Designing a minibinder against a TfoX/Sxy family protein

A methionine, with its flexible and oily side chain, sits in a loop of a TfoX/Sxy family protein from Tenuifilum. That protein was the target for a 74-residue minibinder.

Target sequence: MNPFDALKERLLQIDGVEESTIMRKPCLRFNGDFLAMYLEKNNAIVIKTKPQLVKKYIDQGIASPFNITGRNFKEWIQLDQEFHNLAYDIITESIQM

Starting binder: SPSLDGLSPQELLSLFQRAAAGDKDARAQIAKNYGLDDPEDLRFFIRLVADEAAEDPEEVYDVAKGFLERFQNQ

Every structure and change in binding here was computed, not measured.

At the start, that methionine, Met23, lay against the binder's Leu36, Asp41, Phe67, Leu68 and Phe71. Phe44 and Leu48, on the binder's third helix, covered an aromatic patch formed by target Phe34, Phe73 and Trp76.

Trial 1. A quick pass on Q74V predicted little change in binding. The binder's terminal glutamine had rested on target Lys25, but the variant could not be placed reliably, leaving valine's contacts unknown. The starting design was kept.

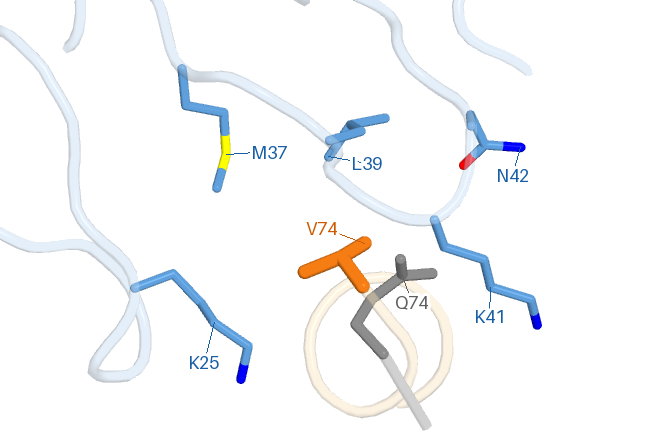
Q74V, with the old side chain gray, the new one orange, and target Lys25, Met37, Leu39, Lys41 and Asn42 blue. Dashes in these pictures mark polar contacts in a single prediction; the description keeps to bonds found in a majority of the models.

Trial 2. The R47E/L48F/F71Y variant showed poorer predicted binding and was dropped. Binder Arg47 had formed a salt bridge with target Asp33, which glutamate might repel, while the other mutations enlarged side chains facing target Phe73 and Met23. No dependable pose emerged, and the effects could not be separated.

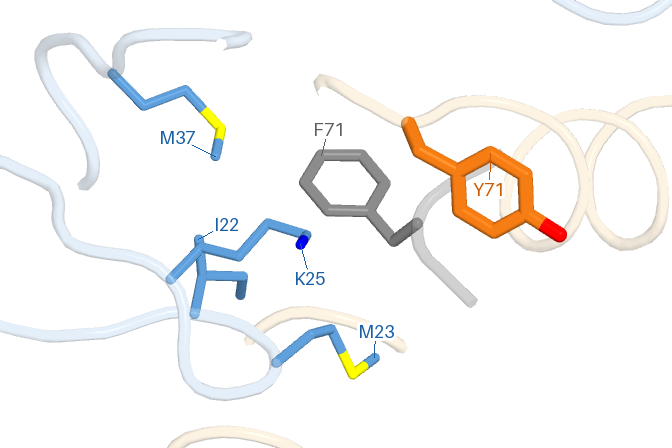
F71Y, overlaid on the earlier pose, near target Ile22, Met23 and Met37.

Trial 3. Incorporating F71L was predicted to boost affinity greatly. On the binder's fourth helix, phenylalanine had touched target Ile22, Met23 and Met37, whereas leucine kept only Met23. Elsewhere some contacts went, but binder Phe45 reached target Met23 and binder Val63 reached target Phe73. The smaller side chain may have let the helices settle better. F71L was carried forward.

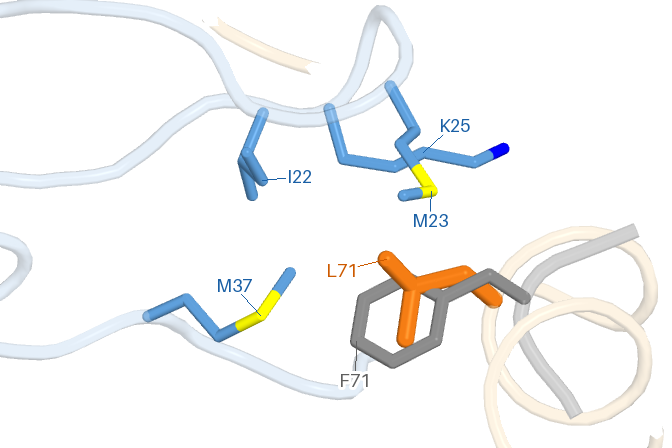
F71L beside target Ile22, Met23 and Met37.

Trial 4. Predicted affinity following N73S stayed about level with the best design so far. Both residues, at the end of the fourth helix, hydrogen-bonded to target Lys41 through their own backbone, so the side chain probably mattered little. Asparagine stayed.

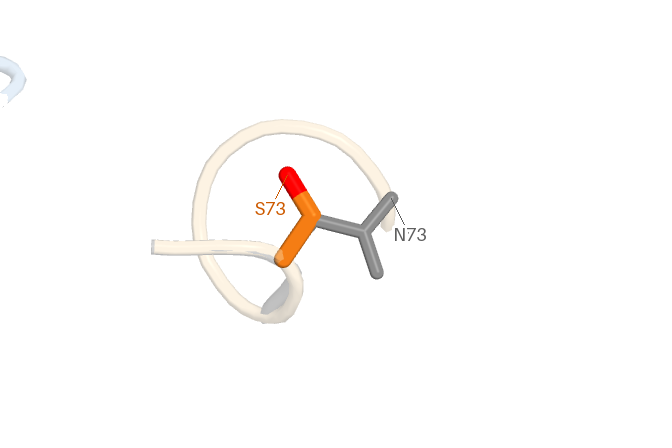
N73S, with no target residue close enough to draw.

Trial 5. A first look at L48V suggested a large gain in computed binding. Leucine had lain against target Phe73 and Trp76, and valine touched just Phe73. Meanwhile binder Asp62 and Arg70 gained contacts with target Thr69 and Phe66, respectively. Trimming the third helix perhaps let the fourth fit more closely. L48V joined F71L in the best design so far.

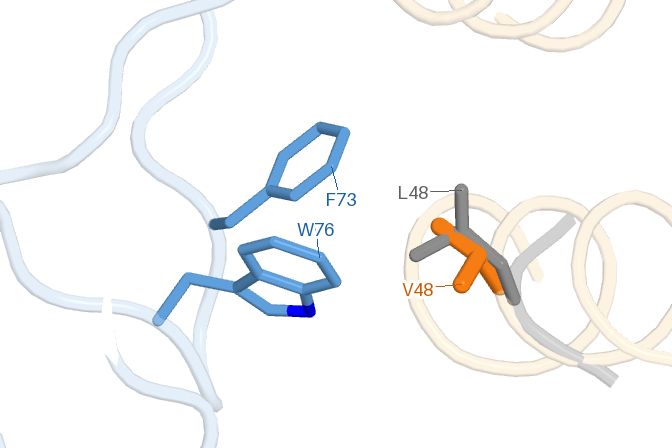
L48V beside target Phe73 and Trp76.

Trial 6. The D41L/F44M/R70G variant showed far poorer predicted binding. The binder shifted pose: position 41 lost its hydrogen bond to the backbone of target Met23, and position 44 left target Ile22, Phe34 and Trp76 for Arg71 and Phe73. Glycine kept none of arginine's hold on target Leu39 and Phe66 to Ile68. Any of these losses could have mattered, and the set was discarded.

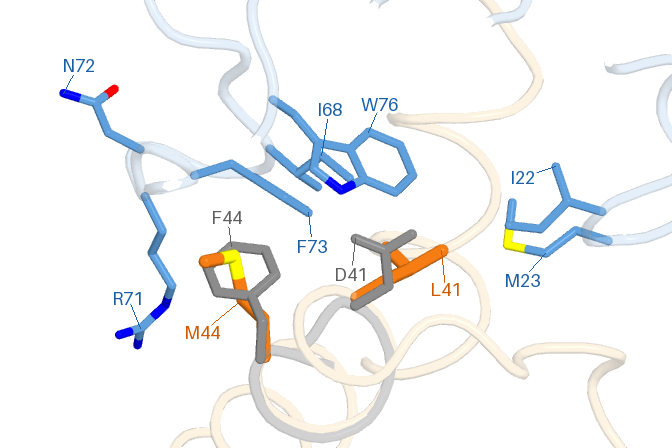
D41L/F44M, with the old binder overlaid on the new pose, near target Ile22, Met23, Arg71, Phe73 and Trp76.

Trial 7. Incorporating L36F/R43M/F67M sharply reduced modelled affinity. Binder Leu36 had only grazed target Met23 and binder Arg43 had lacked a steady partner, but the binder's Phe67 had nestled among target Phe66, Phe73 and Trp76. Losing that ring was a plausible cause, though it was not isolated and the new pose was uncertain. None was kept.

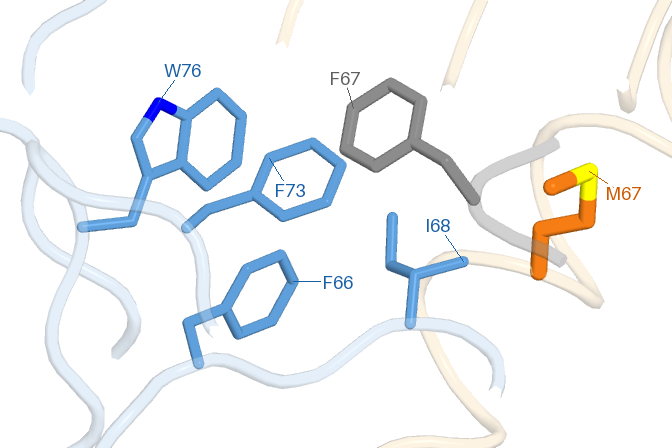
F67M among target Phe66, Ile68, Phe73 and Trp76.

Trial 8. Computed affinity following D62G/R70V/Q74E fell below that of the best design so far. Glycine loosened the contact with target Thr69. Valine touched target Ile68 but lacked arginine's reach to Leu39, Phe66 and the Asn67 backbone. Glutamate preserved most of glutamine's contacts, except the hydrogen bond to target Asn42. The losses may have added up, and the set was dropped.

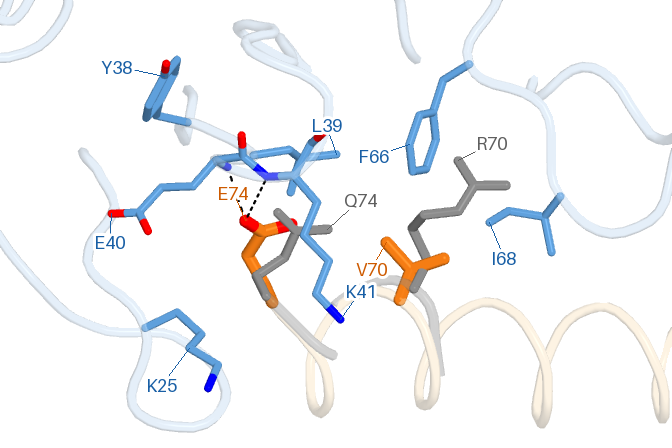
R70V/Q74E near target Lys25, Leu39, Lys41, Phe66 and Ile68.

Trial 9. A quick pass on Q74L predicted much weaker binding. By now the binder's glutamine hydrogen-bonded to target Asn42 and the backbone of Glu40 and Lys41. Leucine's side chain cannot do that, and it lay against target Met23, Lys25 and Met37. Those bonds were absent at the start, which may explain why valine had been tolerated then. Glutamine stayed.

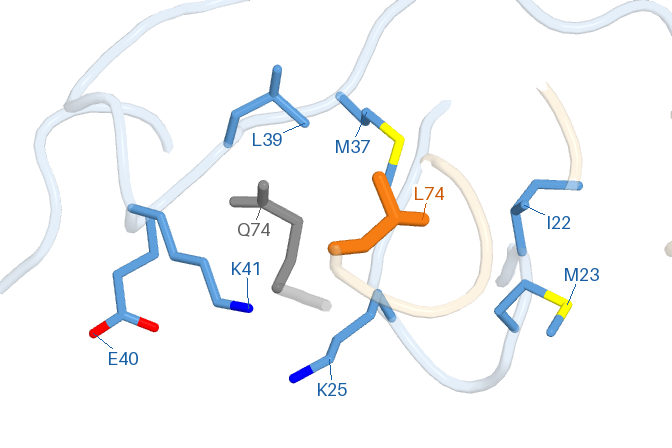
Q74L near target Met23, Lys25, Met37, Glu40 and Lys41.

Trial 10. The D56N/E59A/F67Y variant showed far poorer computed binding and was set aside. Neutralizing the acids in the binder's loop removed their salt bridges to target Arg71. In an altered pose, tyrosine met target Ile68 instead of the aromatic patch. Either the lost charge or the added hydroxyl could have been responsible.

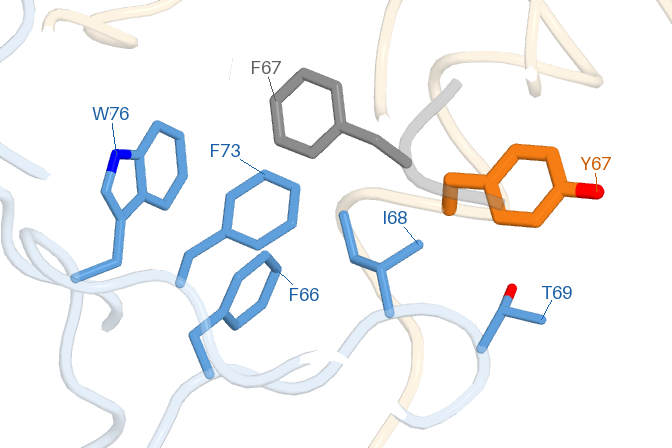
F67Y among target Phe66, Ile68, Phe73 and Trp76.

Trial 11. Incorporating D56N alone was predicted to reduce affinity. Asparagine still touched target Arg71, but a hydrogen bond replaced the salt bridge, and binder Glu59 stopped packing against that arginine. A looser hold on it was a likely cause. Aspartate stayed.

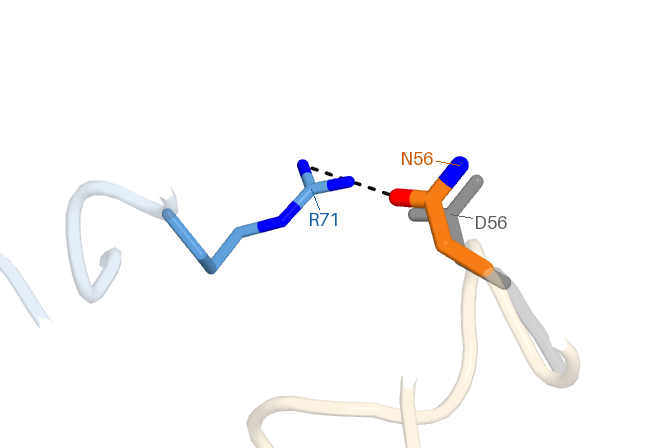
D56N beside target Arg71.

Trial 12. Expected affinity following L71Q dropped far below that of the best design so far. Leucine had by now been resting on target Met23 and Met37, while glutamine merely brushed target Asn67 and Ile68 in a different pose. A polar amide presumably suited the oily methionines poorly, and leucine was retained.

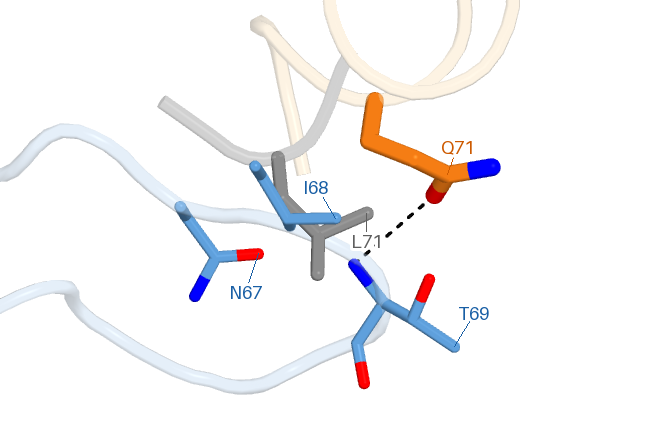
L71Q, with the old binder overlaid on the new pose, near target Asn67, Ile68 and Thr69.

Trial 13. A first look at L68A indicated a large loss of predicted binding. From the fourth helix, leucine had pressed against target Met23, which alanine could scarcely reach. Binder Glu52 also lost contacts with target Lys74 and Glu75, suggesting that the disturbance spread across the interface. The mutation was dropped.

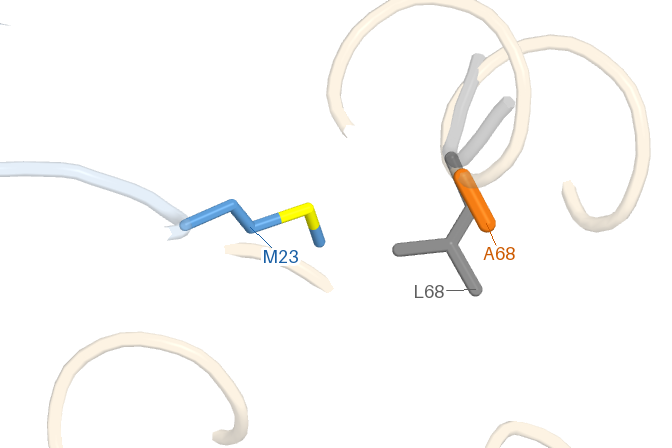
L68A beside target Met23.

Trial 14. The E52Q variant showed far poorer modelled binding and was rejected. On the third helix, glutamate had formed a salt bridge with target Lys74 and hydrogen bonds to the backbone of Lys74 and Glu75. Its charge apparently helped despite the nearby target acid, though the variant gave no reliable pose to check.

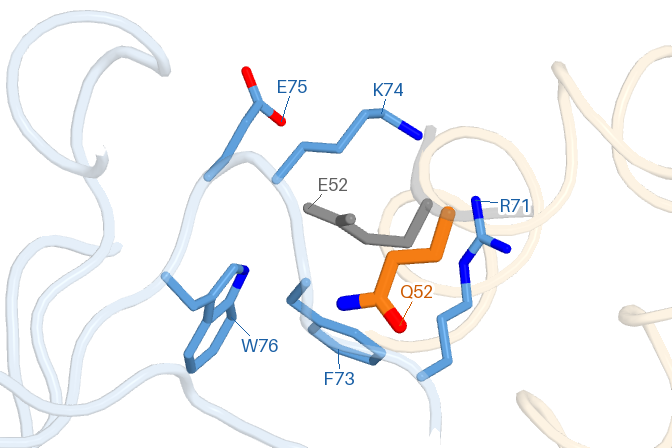
E52Q, overlaid on the earlier pose, near target Phe73, Lys74 and Glu75.

Trial 15. Incorporating V48A/F67V/Q72K was predicted to cut affinity steeply. The first two mutations shrank side chains that had met target Phe73, and the third put a positive charge near target Lys25. Lost packing and repulsion were both possible, but the binder's placement was too uncertain to tell. None was kept.

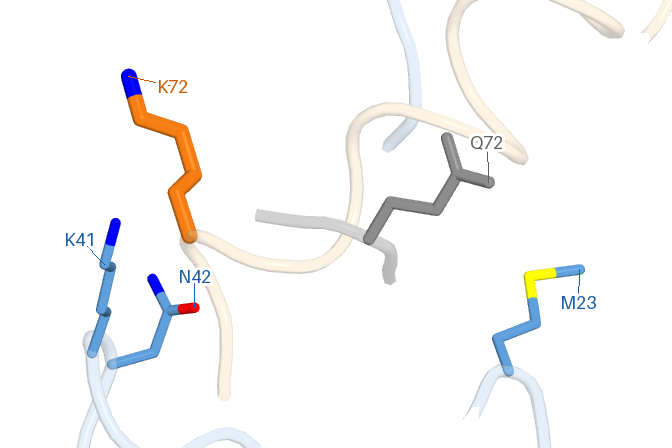
Q72K, overlaid on the earlier pose, near target Met23, Lys41 and Asn42.

Trial 16. Predicted affinity following D41K decreased greatly against the best design so far. The binder's aspartate had tucked against target Ile22 and Met23 and hydrogen-bonded to the Met23 backbone. Lysine, longer and positive, probably could not do the same, though no trustworthy pose was found. Aspartate stayed.

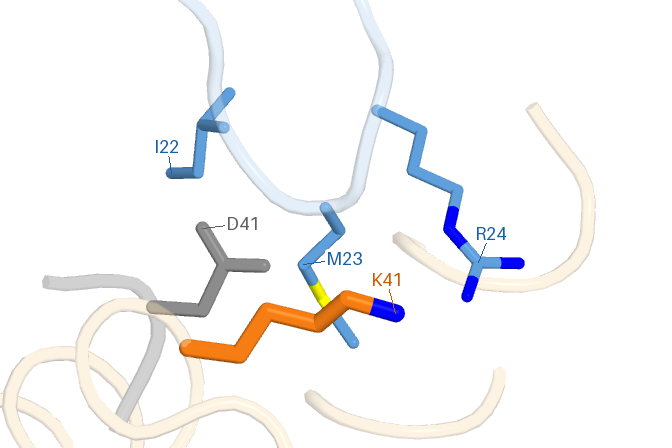
D41K beside target Ile22, Met23 and Arg24.

Trial 17. A quick pass on F67L predicted weaker binding. Leucine held on to target Phe73 but lost Phe66 and Trp76, suggesting that a broad ring spanned this patch better than a branched side chain. Phenylalanine was retained.

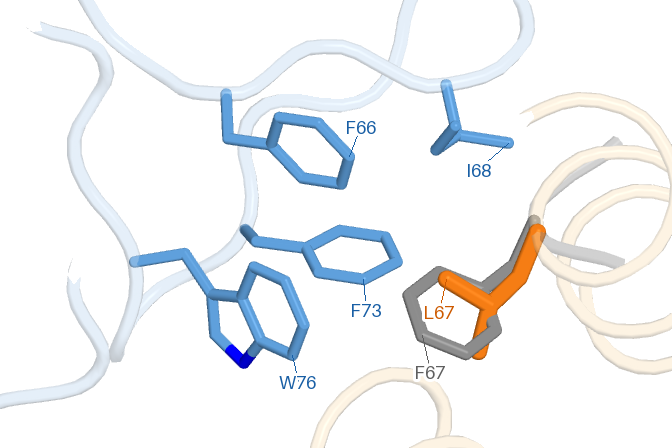
F67L among target Phe66, Phe73 and Trp76.

Trial 18. The A53L/D56G/E59D variant showed better predicted binding and was kept. These binder positions surrounded target Arg71: Leu53 packed where alanine had hardly reached, Gly56 offered a backbone hydrogen bond in place of a salt bridge, and Asp59 maintained the charge pairing. Binder Val63 also met the arginine. The added packing may have offset the lost acid, unlike with D56N, but no mutation could be credited alone.

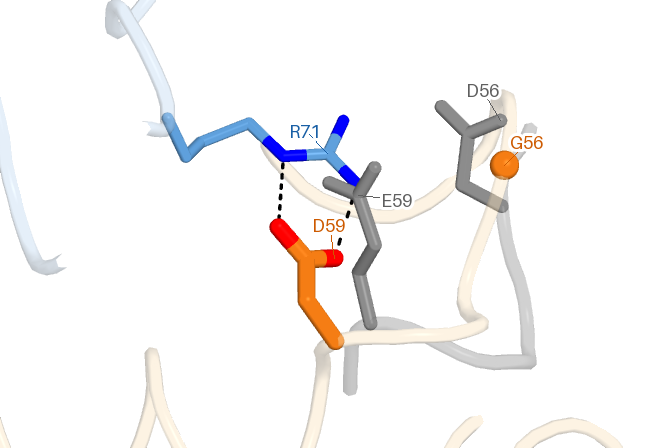
D56G/E59D beside target Arg71.

The best design overall carried L48V/A53L/D56G/E59D/F71L. It had a confidently modelled interface and was predicted to bind far better than the start.

Final binder: SPSLDGLSPQELLSLFQRAAAGDKDARAQIAKNYGLDDPEDLRFFIRVVADELAEGPEDVYDVAKGFLERLQNQ

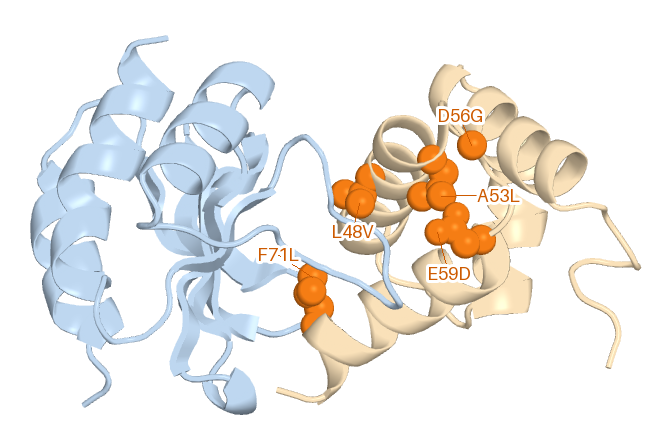
The final complex, with the target pale blue, the binder pale orange and side chains that differ from the start as orange spheres.

Around target Met23, the predictions favored leucines at binder positions 68 and 71, with Asp41 bonding to the target backbone. Over the aromatic patch, they favored phenylalanine at 67 and a compact valine at 48. Binder Phe44 and Arg70 also packed against this region, though neither was tested alone.

For the polar contacts, they favored binder Glu52 by target Lys74 and binder Gln74 by target Glu40 to Asn42. Target Arg71 was best served by nonpolar packing, a backbone hydrogen bond and an acid together, from binder positions 53, 56 and 59.

The predictions argued against shrinking binder residue 67 or 68, placing a ring or an amide at 71, neutralizing 52, reversing the charge at 41, or giving up established hydrogen bonds at 74.